The surface this nanobody covers is made of short helical stretches, the loops beside them and part of a strand, and it offers a mix of hydrophobic side chains and exposed backbone. It belongs to a DUF1428 domain-containing protein from Palleronia.

Target sequence, possibly one domain of the protein: MPHIWTYLAAVPRSRRSGFAEAAKEAARQFYDAGALTVHDAWELDEPSGGLTSFPTAVHKAEDEGVVFGYVIWPDAETAEACMASMGNDPKWACIPFLENDGRKLLWGRFEPLA

Starting nanobody: EVQLVESGGGLVQAGGFLRLSCELRGSNFRLVGMAWFRQAPGKEREFVAGMFLNPDYAEFVKGRFTISRDNAKSTVYLQMSSLKPEDTAIYFCARPKYFMGDLRDLENLYWGRGTQVTVSS

The predicted pose of the binder on its target:
Amino acid sequence: MPHIWTYLAAVPRSRRSGFAEAAKEAARQFYDAGALTVHDAWELDEPSGGLTSFPTAVHKAEDEGVVFGYVIWPDAETAEACMASMGNDPKWACIPFLENDGRKLLWGRFEPLA
Amino acid sequence: EVQLVESGGGLVQAGGFLRLSCELRGSNFRLVGMAWFRQAPGKEREFVAGMFLNPDYAEFVKGRFTISRDNAKSTVYLQMSSLKPEDTAIYFCARPKYFMGDLRDLENLYWGRGTQVTVSS
Repeated sequence: MPHIWTYLAAVPRSRRSGFAEAAKEAARQFYDAGALTVHDAWELDEPSGGLTSFPTAVHKAEDEGVVFGYVIWPDAETAEACMASMGNDPKWACIPFLENDGRKLLWGRFEPLA
Repeated sequence: EVQLVESGGGLVQAGGFLRLSCELRGSNFRLVGMAWFRQAPGKEREFVAGMFLNPDYAEFVKGRFTISRDNAKSTVYLQMSSLKPEDTAIYFCARPKYFMGDLRDLENLYWGRGTQVTVSS
């Protein structure tokens, strides 16, 4: 059964290019670890806010944008092997979203509904 | 090789303060949570506090202990205040085996050697 990892983060616009470069390196490493799909994306819209929204969930400031990403794994074993490697192997130091304040990042793991 | 090096334990009078430290070696500190557990003689090891992005505390600790991290030093701290004789225990630093692993899952943690905290009346 496939596993899906996802995150949502608020990232300073001044760091967009550096974040993108780090995300590309992280994606390559996820693919090397057996991921089926890896994407990272910067928001298209700049919503003015609301009661419930992606910007609200990550405490987005005016000088930040929202980044969304996900990784699709073929099965739990492949995903879990990667999780074990990430804590130990220095190659994963490239992961950019963990430079943030904890309020600026949400992360989760999901199984497919369909 | 993963290593957790605790320090800062000792003897202190009731009502006193201690700050425990745990340096993580051989790991990606920024990618893992860290936790403190304690074990009194004849008792099971129990969760005290943990932190990856946000702190989490056991109910018995609320308001007396504070967990924090210093990424530059790869170190997690436990600031202990208003210490009581029942806080006497060996305090262990722990790290999940997995990225984003459960800090309360005793079977999937790496453990330090522990540091003794003794609170006299």

Every verdict on binding here, like every structure, comes from computation rather than measurement. Residues are numbered sequentially along each chain, without an antibody numbering scheme. Replacements are always in the binder, and each candidate is built on and compared with the working design, the best one so far.

Q: The binder's Asn54, in CDR2, grazes target Gly102, while Met100, in CDR3, rests against target Trp107. What does N54S+M100F do?

A: Predicted affinity decreases, so the starting nanobody remains the working design. Ser54 has no lasting contact, and Phe100 still lies against target Trp107. A rigid ring may suit that spot less well than flexible methionine, but the serine could equally be responsible.

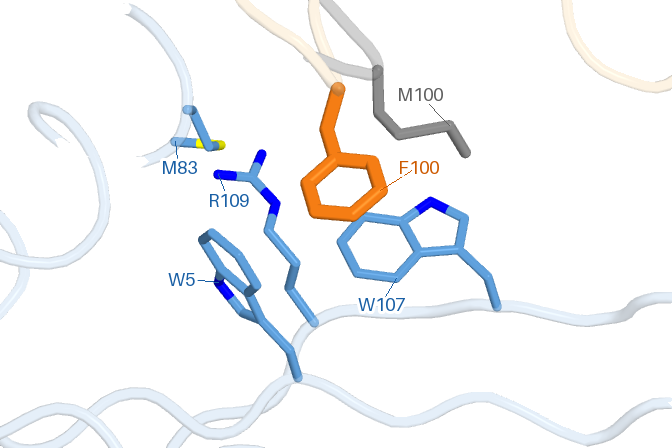
M100F beside target Met83 and Trp107, with the old side chain in gray, the new one in orange and target residues in blue. The close-ups each come from a single predicted structure, whose polar contacts are dashed; only those that persist from model to model count as bonds in the text.

Q: In the binder, CDR2's Phe52 brushes target Leu98. In CDR3, Lys97 skims target Met83 and Ala84, and Tyr98 sits against both. How does F52L+K97R+Y98H fare?

A: It is predicted to improve binding and becomes the working design. Leu52 makes no consistent contact, Arg97 skims target Ala84, and His98 keeps the tyrosine's partners. Over in CDR1, Arg30 gains hydrogen bonds to the backbone of target Ala93 and Ile95. The loops may be settling differently, though no single replacement can be credited.

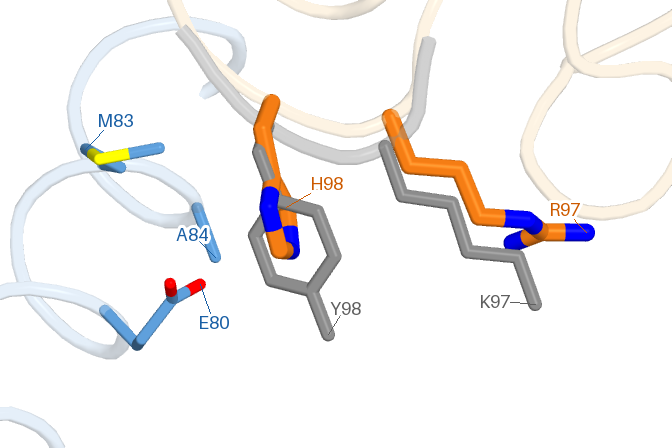
Y98H and K97R beside target Glu80, Met83 and Ala84.

Q: The binder's Arg95, in CDR3, hydrogen-bonds to target Asn88 and the Gly87 backbone. Nearby, binder Phe99 bonds backbone to backbone with target Met83 and nestles among Met83, Met86, Phe97, Leu98 and Trp107. What comes of R95F+F99W?

A: The pair is expected to hurt badly, and the complex cannot be modelled reliably. Phenylalanine lacks arginine's side-chain hydrogen-bond donors, and tryptophan may be too large for the hydrophobic patch.

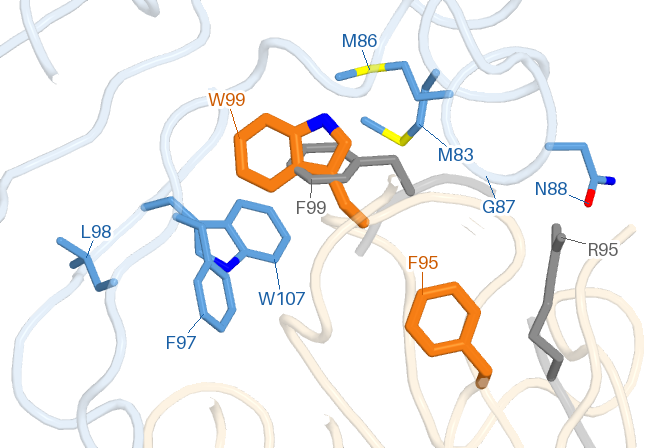
R95F and F99W with target Met83, Met86, Gly87, Asn88 and Trp107.

Q: In CDR1, Asn28 hydrogen-bonds to the backbone of target Met86, Gly87 and Asp89. In CDR3, Pro96 has no regular partner and His98 leans on target Met83 and Ala84. What about N28T+P96D+H98K?

A: Predicted affinity decreases sharply. Thr28 only grazes target Asp89 and Pro90, and binder Leu31 loses touch with target Met86. Lys98 keeps the histidine's packing and adds a salt bridge to target Glu80, while binder Ser27 and Arg97 gain hydrogen bonds to target Gly87 and Asn88, respectively. These gains may not cover the loss of the asparagine's network, although Asp96 could carry its own cost.

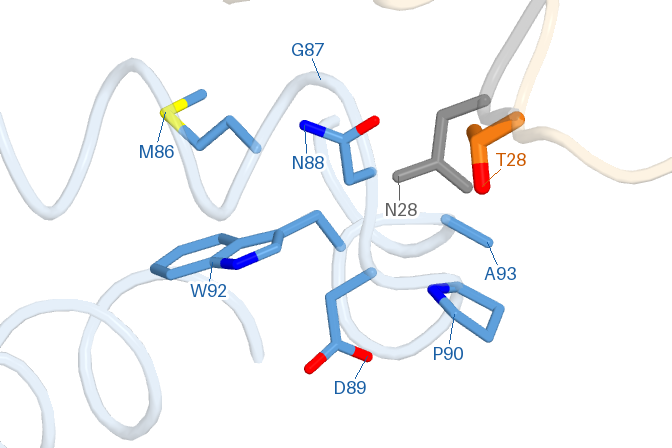
N28T next to target Met86, Gly87, Asp89 and Pro90.

Q: N28S+L53T+R97F changes the same backbone-bonding asparagine, along with CDR2's Leu53, which lies on target Leu98, Gly102 and Leu105, and CDR3's Arg97, which just reaches target Ala84. What is the result?

A: This candidate is predicted to be strongly deleterious, with no trustworthy placement on the target. Serine may be too short to reproduce the asparagine's bonds, and threonine offers less hydrophobic surface than leucine.

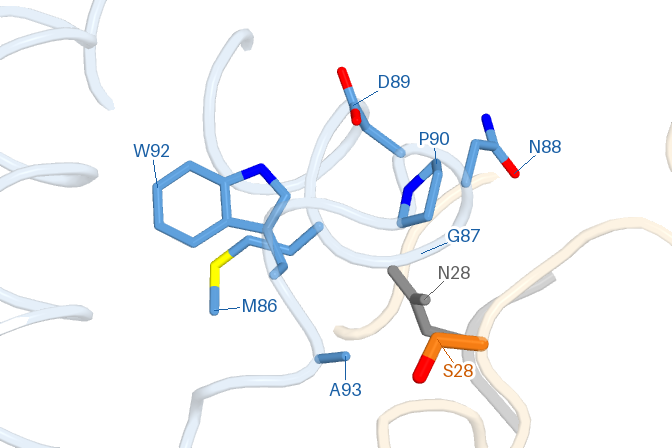
N28S, laid onto the working design's pose, with target Met86, Gly87 and Asp89.

Q: Leu31 in CDR1 tucks against target Met86, Trp92, Ile95 and Leu98, the last of which also meets binder Leu53. What happens with L31W+L53Q?

A: It is predicted to impair binding severely, leaving the new contacts uncertain. Tryptophan could overfill the space that Leu31 occupies, while glutamine brings a polar amide to a largely nonpolar surface.

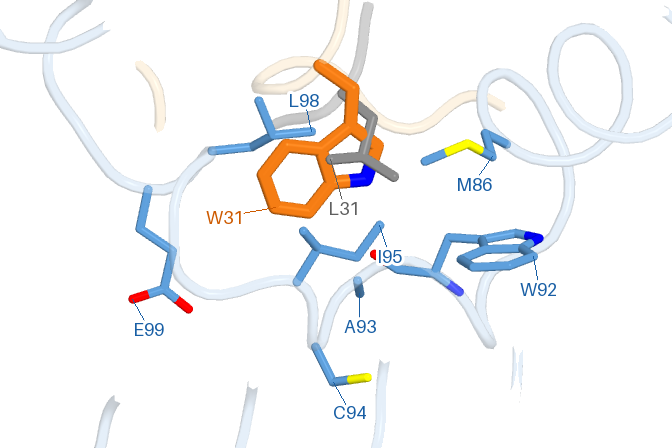
L31W among target Met86, Trp92, Ile95 and Leu98.

Q: The binder's Arg30 bonds to the backbone of target Ala93 and Ile95, and Tyr110 in CDR3 lightly touches target Asn88. How does R30K+Y110D compare?

A: Predicted affinity falls a long way, and no dependable complex emerges. Lysine keeps the positive charge but lacks arginine's reach and flat bonding group. Alternatively, losing the tyrosine ring may disturb the shape of CDR3.

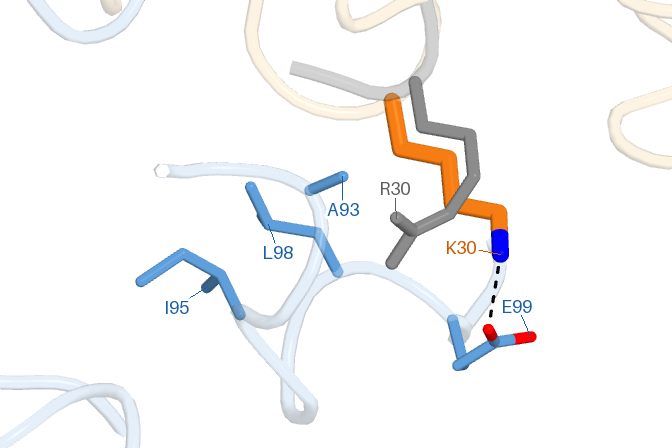
R30K near target Ala93, Ile95 and Glu99.

Q: The binder's Leu31 and Phe99 both touch target Met86 and Leu98, from different loops. Where does L31Y+F99I lead?

A: These replacements are expected to hurt greatly, and the binder's position is unresolved. Tyrosine adds bulk and a hydroxyl, whereas isoleucine trades a broad ring for a smaller, branched group. Either could spoil the fit to this shared patch.

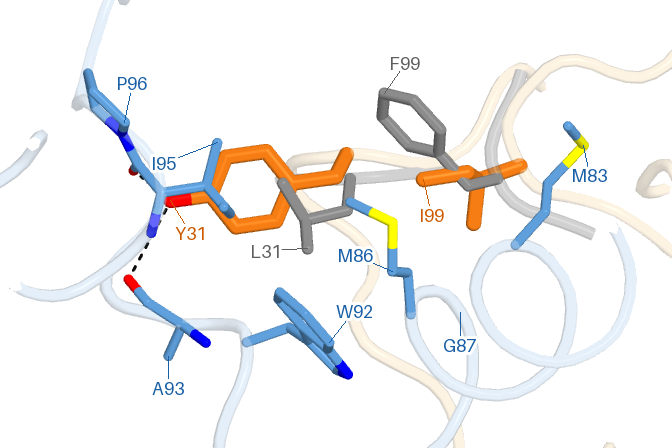
L31Y and F99I with target Met83, Met86, Trp92 and Ile95.

Q: R30Q+L53M+M100L alters the arginine bonded to target Ala93 and Ile95, the leucine over target Gly102 and Leu105, and the methionine on target Trp107. What is its effect?

A: Binding is predicted to suffer heavily. With no reliable arrangement to inspect, contacts cannot explain why. Swapping leucine and methionine preserves hydrophobicity but changes shape, and glutamine removes a charge, so there are several possible causes.

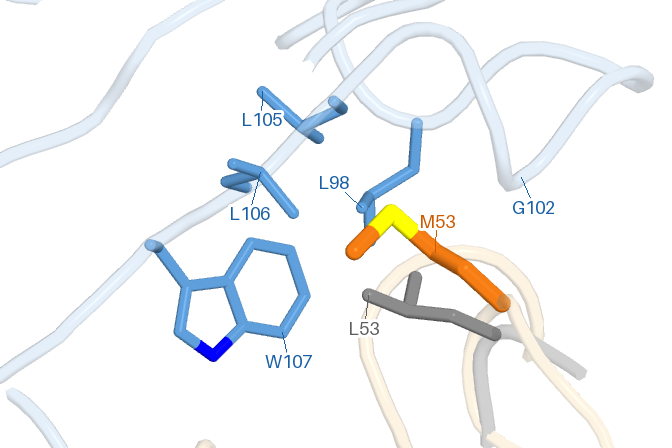
L53M facing target Leu98, Gly102 and Leu105.

Q: Gly26 in CDR1 brushes target Asn88, close to where binder Asn28 holds the target backbone. What follows from G26I+N28V?

A: Predicted affinity decreases steeply, and the binding geometry is left in doubt. Valine's side chain cannot form hydrogen bonds, which fits the idea that the asparagine's amide matters. Isoleucine may also restrict a loop shape that glycine allows.

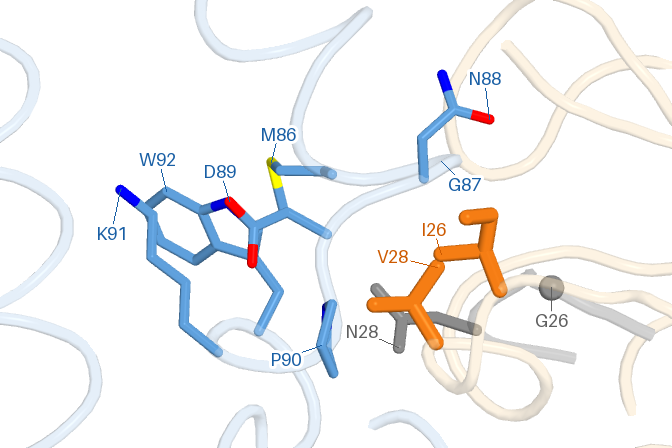
G26I and N28V alongside target Met86, Gly87, Asn88 and Asp89.

Q: The binder's Gly26 grazes target Asn88, its Arg30 bonds to target Ala93 and Ile95, and its Arg95 bonds to target Gly87 and Asn88. How does G26R+R30K+R95L turn out?

A: The combination is predicted to be highly deleterious and yields no credible docked structure. Leucine cannot supply the side-chain hydrogen bonds of Arg95, and a new arginine on another loop is probably no substitute, though all three changes remain suspects.

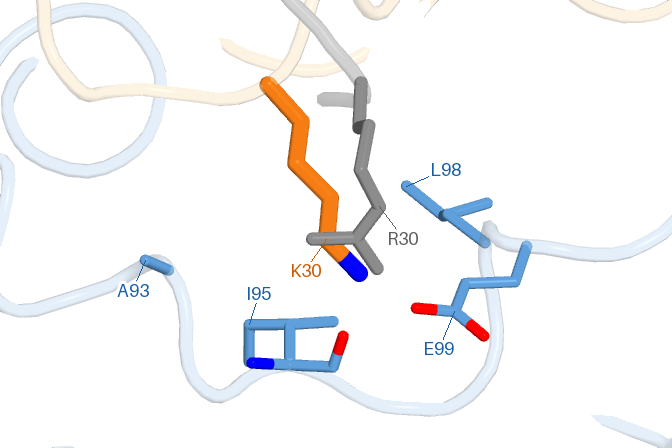
R30K, superimposed on the working design's pose, near target Ala93 and Ile95.

Q: The binder's Ser27 skims target Gly87 and Asn88, its Arg30 reaches the target backbone, and its Asn54 now rests on target Gly102. What does S27H+R30Y+N54R bring?

A: It is expected to hurt a great deal, and where the binder would sit is unclear. Histidine and arginine are both larger than the residues they replace, so crowding is plausible, as is a cost from losing Arg30.

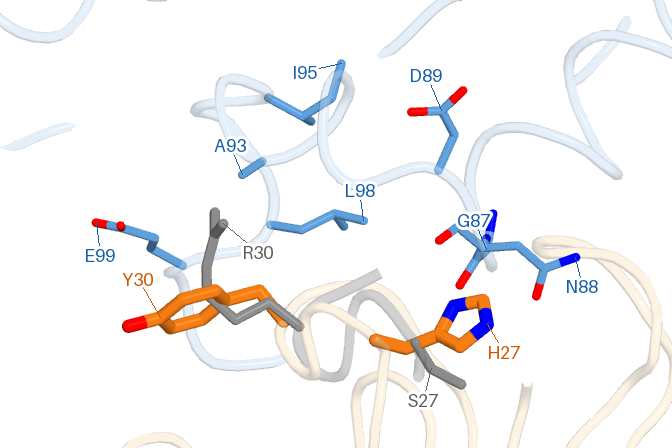
S27H and R30Y, placed on the working design's pose, with target Gly87, Asn88, Ala93 and Ile95.

Q: L31G+N54D replaces the leucine against target Met86, Trp92, Ile95 and Leu98 and the asparagine against target Gly102. How does the design respond?

A: Predicted affinity drops markedly, with no well-defined complex. Glycine removes the hydrophobic side chain and may loosen CDR1, while aspartate adds a charge that could be costly to bury. Together with the tryptophan and tyrosine candidates, this suggests that binder position 31 suits a medium-sized side chain.

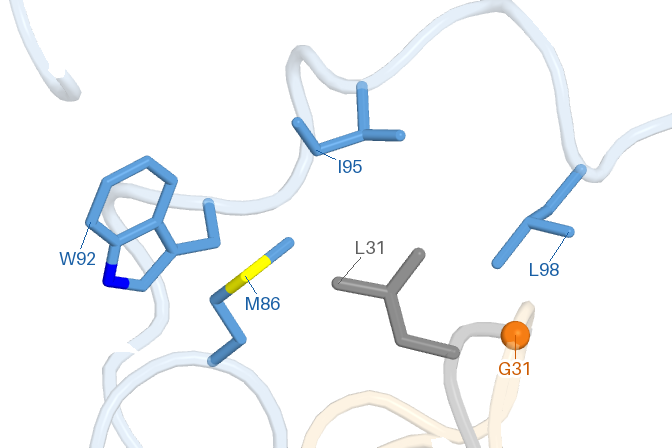
L31G, overlaid on the working design's pose, among target Met86, Trp92, Ile95 and Leu98.

Q: The binder's Leu53 covers target Leu98, Gly102 and Leu105, while its Arg97 and Tyr110 make glancing contact with target Ala84 and Asn88, respectively. What about L53R+R97S+Y110F?

A: This set is predicted to impair binding greatly, and its contacts cannot be assigned with confidence. Putting a charged arginine against the target's leucines is one plausible cause, though the CDR3 changes may contribute.

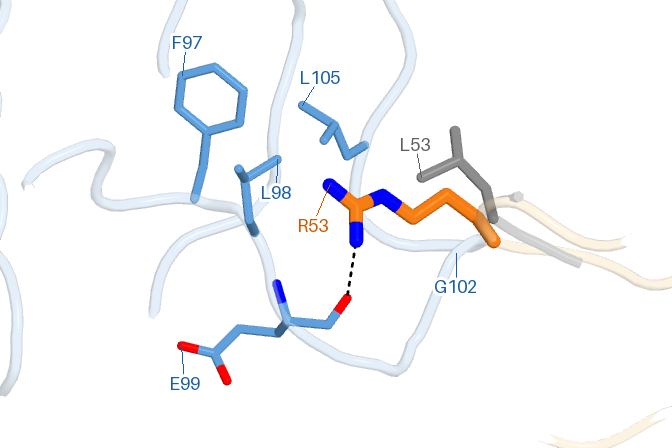
L53R beside target Leu98, Gly102 and Leu105.

Q: In CDR3, His98 lies against target Met83 and Ala84, and Phe99 occupies the patch around target Met86 and Trp107. What does H98S+F99L do?

A: A large decrease in predicted affinity results, without a convincing bound structure. Both replacements exchange a ring for a smaller side chain, which may leave this helix and the neighboring hydrophobic surface poorly covered.

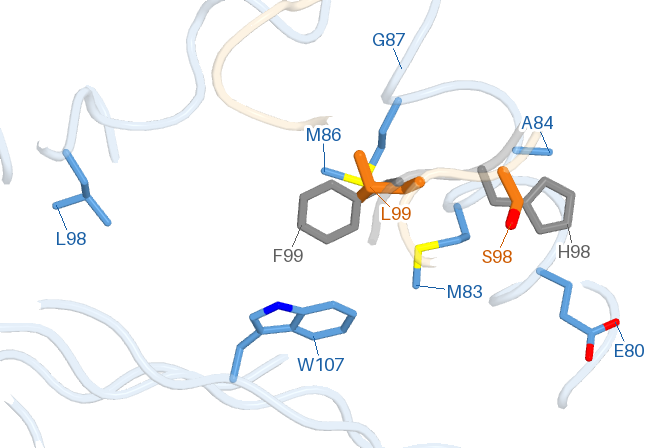
H98S and F99L with target Met83, Ala84, Met86 and Trp107.

Q: R30M+L53F puts nonpolar side chains in place of the arginine bonded to target Ala93 and Ile95 and the leucine on target Leu98, Gly102 and Leu105. How does it fare?

A: It is predicted to be very deleterious, and the modelled placement is unreliable. Methionine gives up arginine's charge and donors, and phenylalanine may fit less well than leucine. Neither position is changed alone, so their effects cannot be separated.

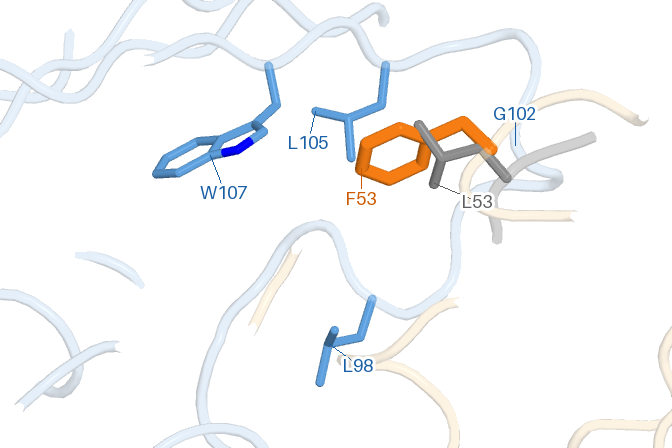
L53F near target Leu98, Gly102, Leu105 and Trp107.

Q: The binder's Pro96 makes no persistent contact with the target, and its His98 sits on target Met83 and Ala84. What comes of P96T+H98Y?

A: Predicted affinity increases, and this becomes the working design. Thr96 also has no regular partner, while the restored Tyr98 covers target Glu80 as well as Met83 and Ala84. Binder Arg30 loses its hydrogen bonds to the target backbone, so those appear dispensable here. Removing proline might let CDR3 seat the tyrosine better. Because both Y98H and H98Y occur in improved candidates, neither ring is clearly preferable by itself.

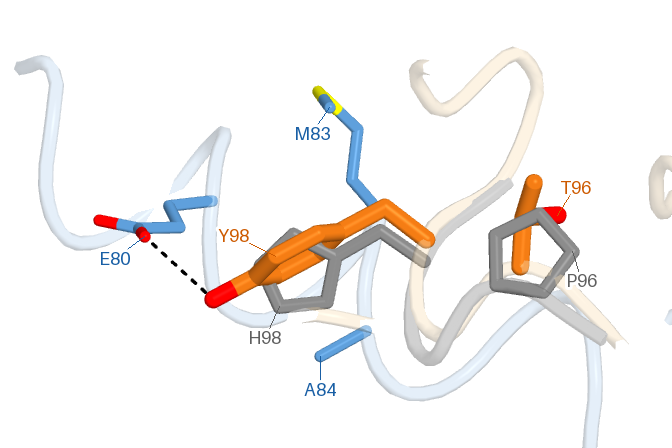
P96T and H98Y with target Glu80, Met83 and Ala84.

Q: The binder's Leu52 has no stable contact, its Asn54 meets target Gly102, and its Met100 meets target Trp107. What happens with L52F+N54S+M100F?

A: The candidate is expected to hurt and is not kept. Phe52 grazes target Leu98, Ser54 only brushes target Gly102, and Phe100 stays on target Trp107. Binder Val32 and Leu53 pick up packing against target Gly87 and Gly102, respectively, so the contacts do not readily explain the decline. N54S+M100F is also unfavorable in the starting nanobody, which points to that pair without singling out either member.

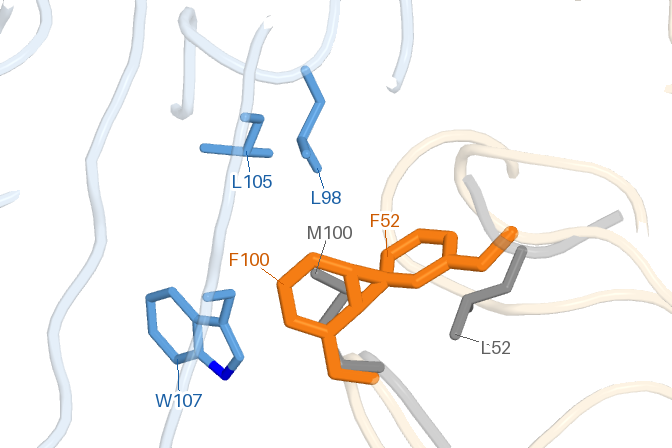
L52F and M100F near target Leu98, Leu105 and Trp107.

The best design overall is the starting nanobody with F52L+P96T+K97R, position 98 having returned to tyrosine. Its predicted binding is far better than that of the start, and its modelled interface is moderately confident.

Final sequence: EVQLVESGGGLVQAGGFLRLSCELRGSNFRLVGMAWFRQAPGKEREFVAGMLLNPDYAEFVKGRFTISRDNAKSTVYLQMSSLKPEDTAIYFCARTRYFMGDLRDLENLYWGRGTQVTVSS

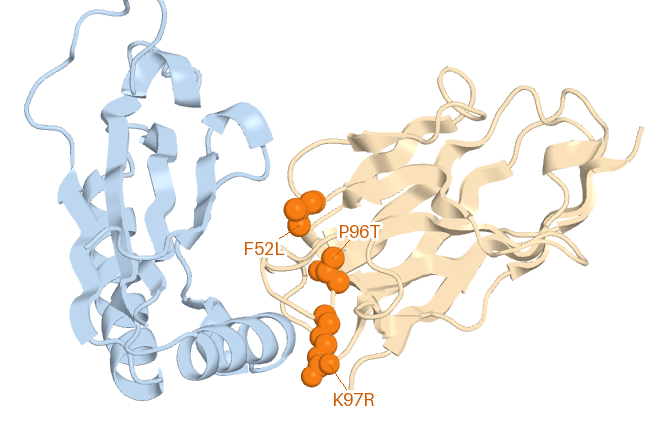
The whole final complex, with the target in pale blue, the binder in pale orange and the side chains that differ from the start as orange spheres.

For this target, the predictions favor a binder that combines hydrogen bonds to exposed backbone with closely fitted hydrophobic packing. The polar part comes from an amide at binder Asn28 and the long donor side chain of binder Arg95, which together engage the target from Met86 to Asp89. The packing comes from a medium-sized aliphatic residue, Leu31, against target Met86, Trp92 and Ile95, and from a phenyl ring, Phe99, against target Met83, Met86, Phe97 and Trp107. Around these, the favored designs keep a ring at binder position 98 over target Met83 and Ala84, with Asn54 near target Gly102 and Met100 on target Trp107.

The predicted gains come from changes at binder positions 52 and 96 to 98 that leave the central residues in place. The predictions argue against removing the hydrogen-bonding groups at binder positions 28 and 95, enlarging or shrinking the side chains at 31 and 99, or pairing Ser54 with Phe100. They also favor keeping the binder's Arg30 and Leu53, even though neither is a main contact in the final model. Since every candidate changes several residues at once, these preferences for individual positions remain inferences.